# Designing a minibinder for a Mycobacteroides FAS1-like dehydratase domain

The target was a FAS1-like dehydratase domain-containing protein from Mycobacteroides.

Target sequence: MPISPDLIGTHHRYPSTYVVGREKIRELSLAIQNHHPAHHSLPAASALGHDELVIPPTFLCILGYAAQKWFLQHCGIAINDKKIAQVDQQFTMLRPILTGDVLHCEVHMHDIRTAFGADIVTTKNVITTDDGTVVQHGYTTLMGHTGDEPGFTQTHS

Starting binder: MSEDRVTIEVERDGNTIRVRPIRIRGKPPFIEIHSEQDPDGDVTVFVNGKRVIVNPDDPRVEVTV

Every structure and binding outcome here was computed, not measured.

## Round 1

The first substitutions were I17->V, S35->M and T44->I. In the starting binder, our initial reference, I17 paired backbones with target F91, S35 grazed the target around T58, and T44 had no lasting contact.

The modeled complex suggested much looser binding. V17 kept the pairing, M35 met F91, and I44 stayed unengaged. The binder moved, and its P29 lost a backbone hydrogen bond to target Q86, which may have contributed.

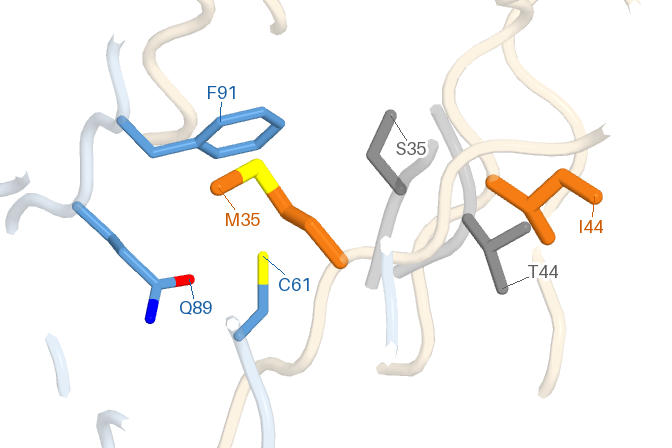
S35->M and T44->I with target C61, Q89 and F91, the old binder overlaid on the new pose (old side chains gray, new orange, target blue). Only one of the repeated predictions is pictured each time, with dashes for its possible hydrogen bonds; some don't hold up in repeat predictions, and the text doesn't count them.

## Round 2

Next came V19->F, I33->T and Q37->L. Binder V19 paired backbones with target Q89, I33 lay against Q89 and F91, and Q37 touched V54.

Once these were in the sequence, predicted affinity fell sharply. F19 reached target Q89 and F91, and L37 met H36. T33 abandoned Q89 and F91 for a backbone hydrogen bond to T58, and binder P29 again lost Q86. A small polar residue may be a poor filler at 33.

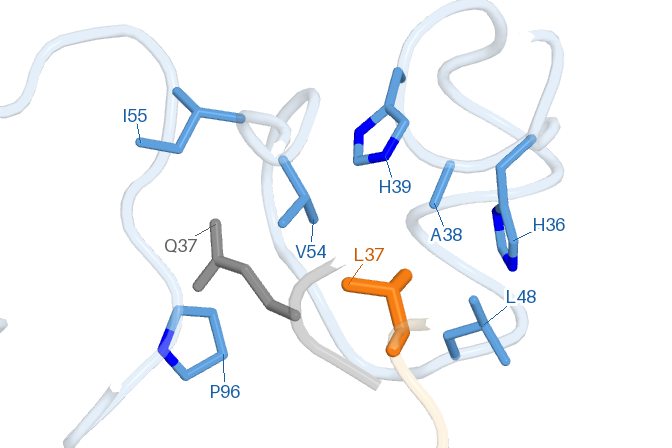
Q37->L with target H36, H39 and V54.

## Round 3

This round combined F30->E, I31->V and S35->Y. Binder F30 rested on target I84, A85 and Q86, I31 paired backbones with Q86, and S35 made only glancing contact.

Placed in the reference, the trio shifted predicted binding very unfavorably. No reliable binding arrangement emerged, leaving no new contacts to explain the loss.

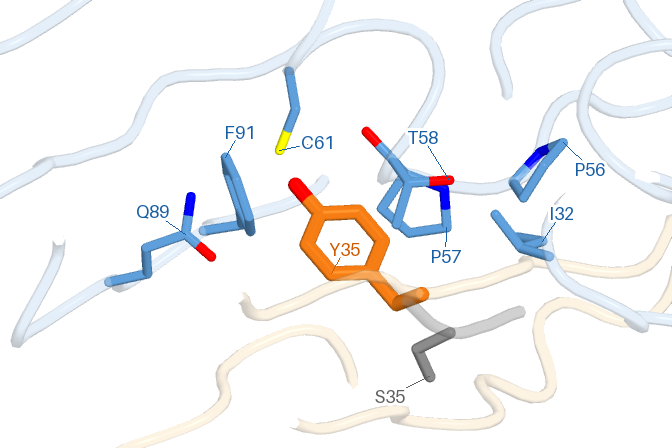
S35->Y with target T58, C61 and F91, the variant overlaid on the earlier pose.

## Round 4

I17->V was paired with P29->D. Both original residues made backbone hydrogen bonds, I17 to target F91 and P29 to target Q86.

The binder bearing them was predicted to engage far less tightly than the reference. It could not be placed with confidence, so the cause remained unclear.

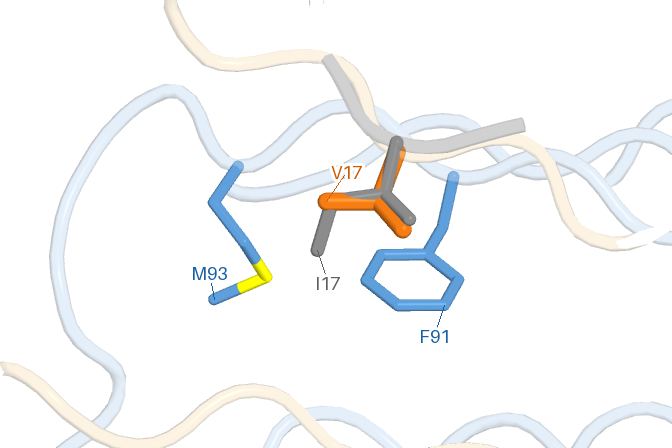
I17->V with target F91 and M93.

## Round 5

S35->N and E36->L changed neighbors on the binder's third strand. Both old residues only brushed the target, near N34 and P57.

The model suggested essentially unchanged binding. N35 hydrogen-bonded to target N34, and L36 settled against P57, F91 and M93. These chemically sensible contacts brought no evident benefit, and the reference stayed.

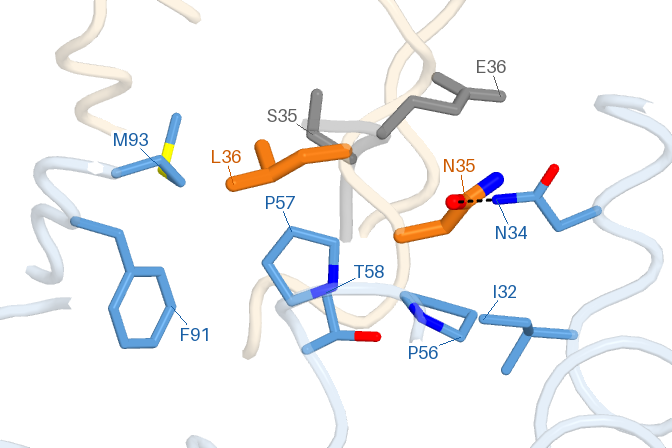
E36->L and S35->N with target N34, P57, F91 and M93.

## Round 6

The substitutions were N15->V and R18->T. Binder N15 hydrogen-bonded to the backbone of target M93, while R18 formed a salt bridge with D88 and lay against Q90.

With both in place, expected affinity was far lower, and no dependable pose was found. Valine has no side-chain hydrogen bonding and threonine no positive charge, so either change could have removed an anchor.

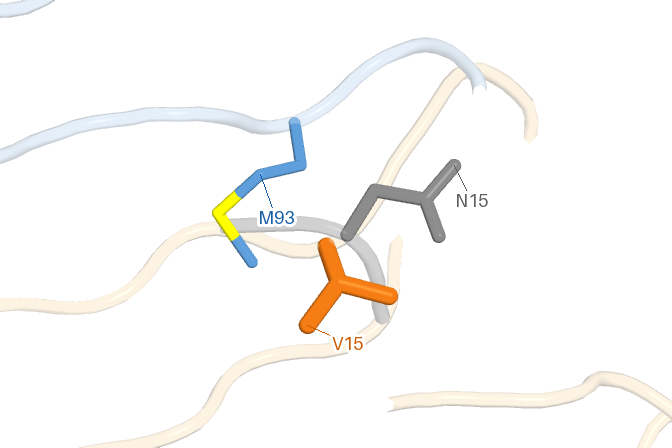
N15->V with target M93.

## Round 7

P21->V, F30->H and I33->L went in together. Binder P21 touched target V87, F30 covered I84 through Q86, and I33 contacted Q89 and F91.

Added to the reference, they shifted predicted binding favorably, and this design became the new reference. The binder repositioned, giving up its P28 and P29 contacts. V21 paired backbones with target V87, H30 leaned on K82, and L33 made backbone hydrogen bonds to Q86 and Q89. Binder I31 also gained pairing with target I84.

Valine has the backbone NH that proline lacks, which plausibly extended the strand pairing, although no substitution was tested alone.

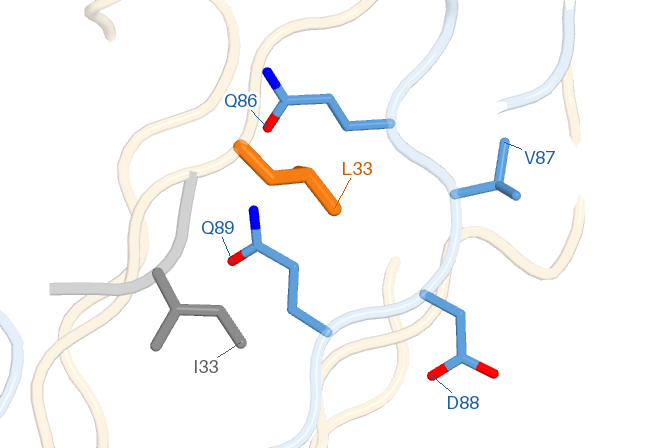
I33->L with target Q86, V87 and Q89, the old binder overlaid on the new pose.

## Round 8

This round tried I17->R and E32->G. Binder I17 both paired with and rested against target F91, while E32 skimmed Q86.

The resulting binder was predicted to hold on far less tightly, in a different pose. R17 had no persistent contact, and G32 just grazed target T58. A charge probably suited the hydrophobic F91 surface poorly, and flexible glycine may have destabilized the third strand.

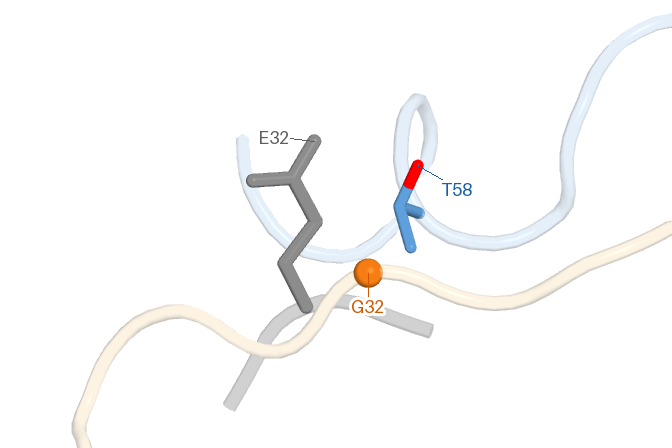
E32->G with target T58, the old binder overlaid on the new pose.

## Round 9

P29->D returned, now with E32->F. Binder P29 lightly touched target K82 through I84, and E32 had only its faint contact with Q86.

The modeled complex pointed to tighter binding, and both substitutions joined the reference. In an adjusted pose, D29 formed a salt bridge with target K83, and F32 nestled among Y65, D81, I84 and Q86. Charge pairing and a buried aromatic ring could each have helped. P29->D had also been part of round 4's predicted loss, so its value may depend on the surrounding sequence.

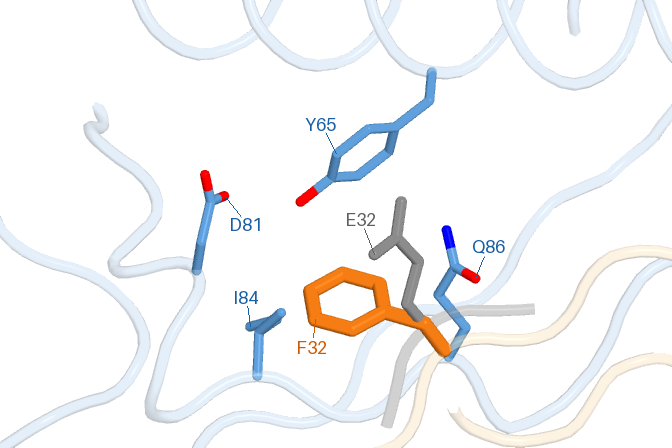
E32->F with target Y65, D81, I84 and Q86.

## Round 10

I17->V was combined with F46->L. Binder I17 still contacted target F91 through backbone and side chain, while F46 had no consistent partner.

After these substitutions, predicted affinity was about the same, and neither was kept. V17 retained only the backbone pairing, and L46 reached target I32. Either the side-chain contact with F91 mattered little or the new contact offset it.

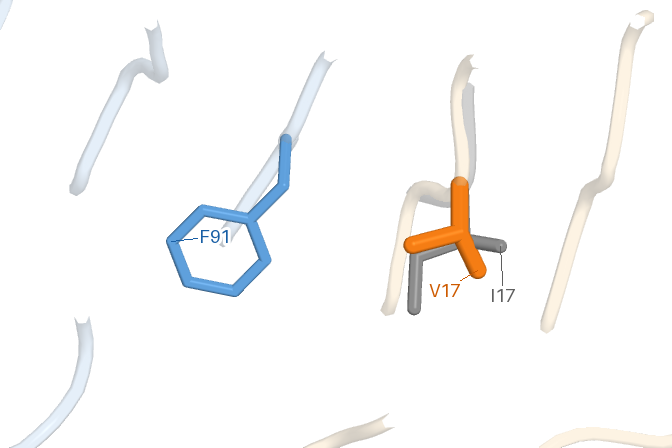
I17->V with target F91.

## Round 11

Next were R20->K and F32->L. Binder R20 lay against target D88, and F32 occupied the patch around Y65 and I84.

Introduced into the reference, the pair moved predicted binding unfavorably. K20 only brushed target V87 and D88, and L32 scarcely reached Q86. Both substitutions preserved the general chemistry, so size and shape probably mattered at one or both positions.

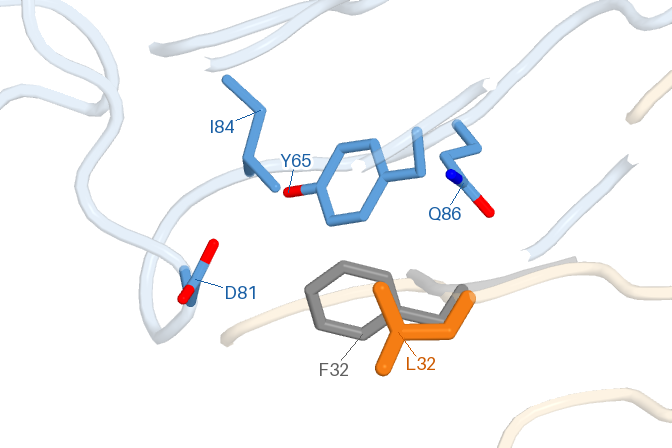
F32->L with target Y65, D81, I84 and Q86.

## Round 12

This round made I31->S and D38->Y. Binder I31 paired backbones with target I84 and Q86 and sat against A85, whereas D38 had no regular contact.

The variant was predicted to engage less tightly than the reference. Y38 found target H36, but S31 lost the pairing. As the binder moved, its D29, H30 and F32 lost target K83, K82 and Y65, respectively. Isoleucine favors strands more than serine does and may have held this segment in register.

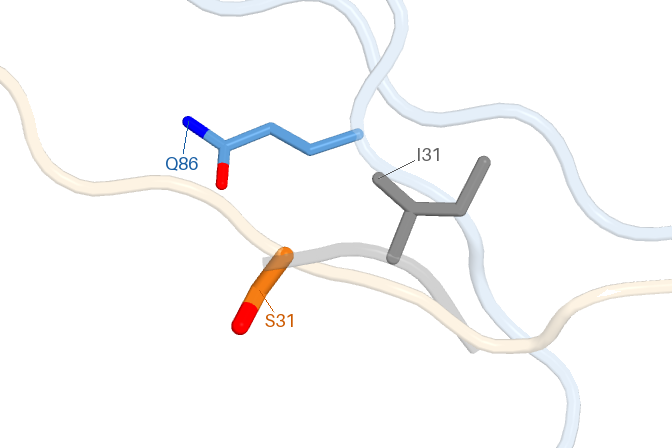
I31->S with target Q86, the old binder overlaid on the new pose.

## Round 13

H30->T and I31->Y altered the same segment. Binder H30 rested on target K82, and I31 ran alongside I84 through Q86.

The model suggested much weaker binding. T30 kept target K82 and hydrogen-bonded to the backbones of D81 and I84. Y31 touched A85 and V87 and still paired with Q86, but no longer with I84. The pose changed, and binder F32 lost target D81. Tyrosine may have been too bulky, though the contacts hardly explain so large a drop.

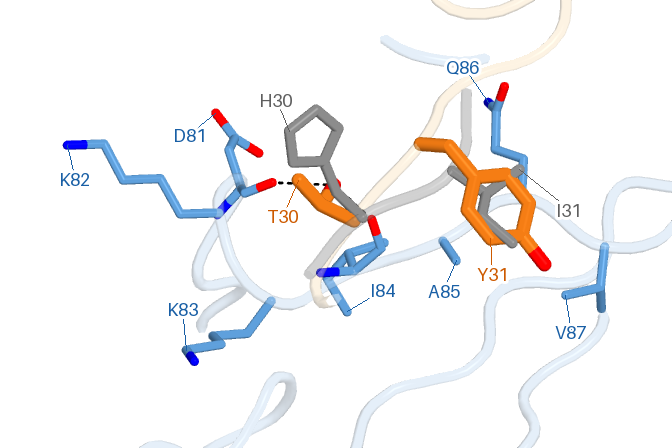
I31->Y and H30->T with target D81 through V87.

## Round 14

The substitutions were V21->A and R51->Y. Binder V21 paired with and leaned on target V87, while R51 made no sustained contact.

Once they were in, expected affinity was lower. A21 kept its V87 contacts and Y51 grazed target P37, but the binder slid and its F32 lost target Q86. Alanine's weaker strand preference is one possible cause.

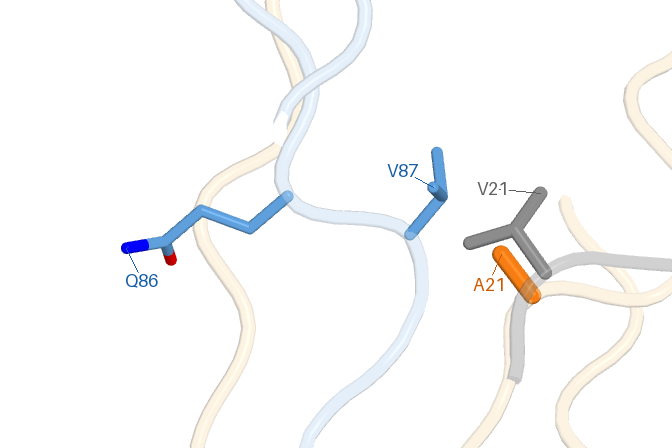
V21->A with target Q86 and V87.

## Round 15

I17->V and S35->M were tried with D58->E. Binder I17 contacted target F91, S35 skimmed C61, Q89 and F91, and D58 was unengaged.

Placed in the reference, these changed predicted binding for the worse. V17 kept only backbone pairing, and E58 found no partner. M35 lay against target T58 and F91, with a backbone hydrogen bond to T58. The pose moved, but the contacts offered no clear explanation.

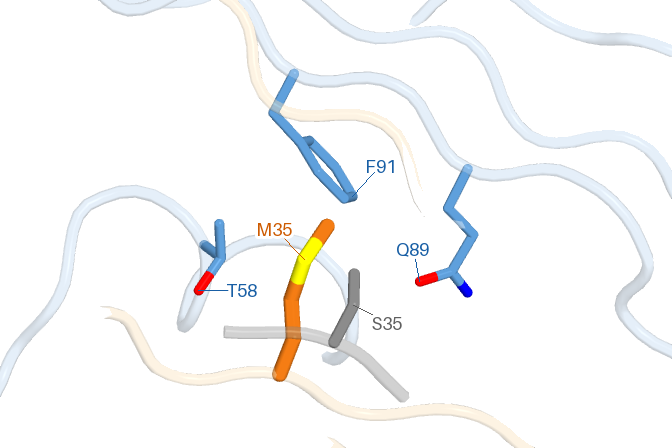
S35->M with target T58, Q89 and F91.

## Round 16

R23->E was paired with F32->P. Binder R23 had no stable contact, and F32 sat among target Y65, D81, I84 and Q86.

This binder was predicted to engage far more loosely. Neither new residue held the target, and in the altered pose, binder I31 and L33 lost backbone hydrogen bonds to target I84 and Q86, respectively. Proline probably distorted the strand as well as removing the aromatic contact.

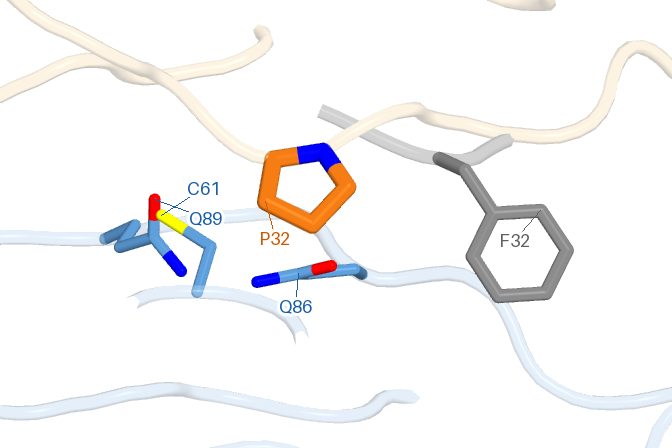
F32->P with target C61, Q86 and Q89, the old binder overlaid on the new pose.

## Round 17

This round introduced V19->P and E36->A. Binder V19 paired backbones with target Q89, and E36 hydrogen-bonded to T58.

Modeling suggested far looser binding and yielded no trustworthy pose. Proline cannot donate a backbone hydrogen bond and likely interrupted the pairing, though losing the glutamate may also have mattered.

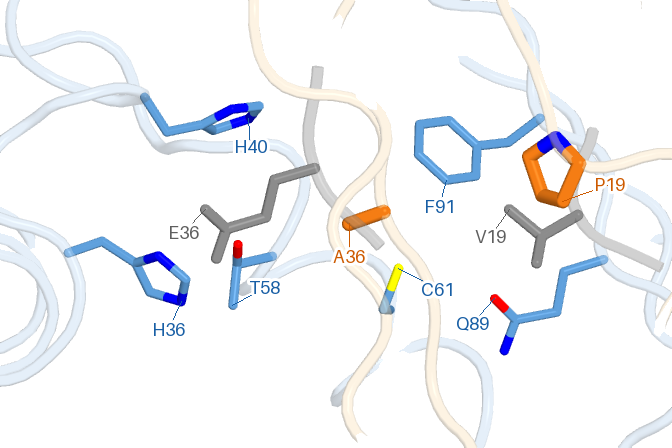
E36->A and V19->P with target T58, Q89 and F91, the variant overlaid on the earlier pose.

## Round 18

R5->K, H34->M and S35->M were made together. Binder R5 had no lasting contact, H34 touched target C61, and S35 brushed C61, Q89 and F91.

With these in the sequence, predicted affinity was essentially unchanged, and the reference stood. K5 stayed unengaged, M34 met target I62, and M35 contacted T58, Q89 and F91. Binder I17 lost its side-chain contact with F91 and F32 lost target I84, so gains and losses may have canceled.

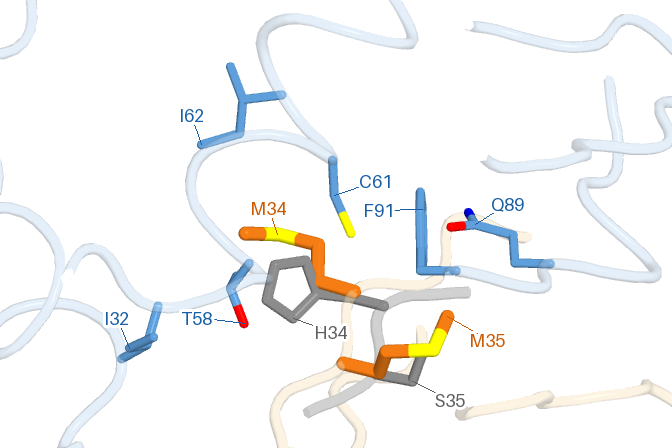
H34->M and S35->M with target T58, C61, I62, Q89 and F91.

## The final design

The best design came from round 9 and carried P21->V, P29->D, F30->H, E32->F and I33->L. It was predicted to bind far better than the starting binder, with a confidently modeled interface.

Final binder: MSEDRVTIEVERDGNTIRVRVIRIRGKPDHIFLHSEQDPDGDVTVFVNGKRVIVNPDDPRVEVTV

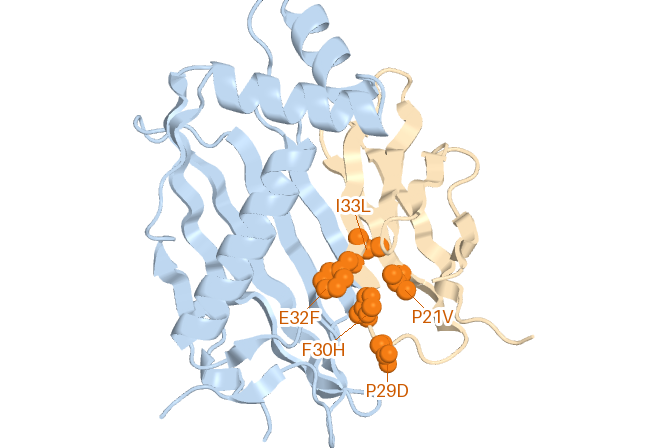
The final complex, with the target pale blue, the binder pale orange and side chains that differ from the start as orange spheres.

## What this target wants

The predictions favor a binder that pairs backbones with the target's I84 to M93 stretch. Binder N15, I17, V19 and V21 follow target M93, F91, Q89 and V87, while I31 and L33 hold I84, Q86 and Q89. Strand-forming hydrophobic residues appear to suit 17, 19, 21 and 31, with leucine at 33.

Among the other side chains, the models favor a large aromatic at binder 32, against target Y65 and I84. They also favor an acid at 29 facing target K83, and arginines at 18 and 20 beside D88. Binder T16 and E36 supply hydrogen bonds to target T92 and T58, while H30 and H34 rest on K82 and C61.

Substitutions always came in groups, so individual preferences remain inferences. The predictions argue against proline or glycine within the pairing strands, a charge at binder 17, serine or tyrosine at 31, and a smaller side chain at 32. Extra contacts from binder positions 34 through 38 never came with a predicted gain, so preserving the strand pairing looks like the higher priority.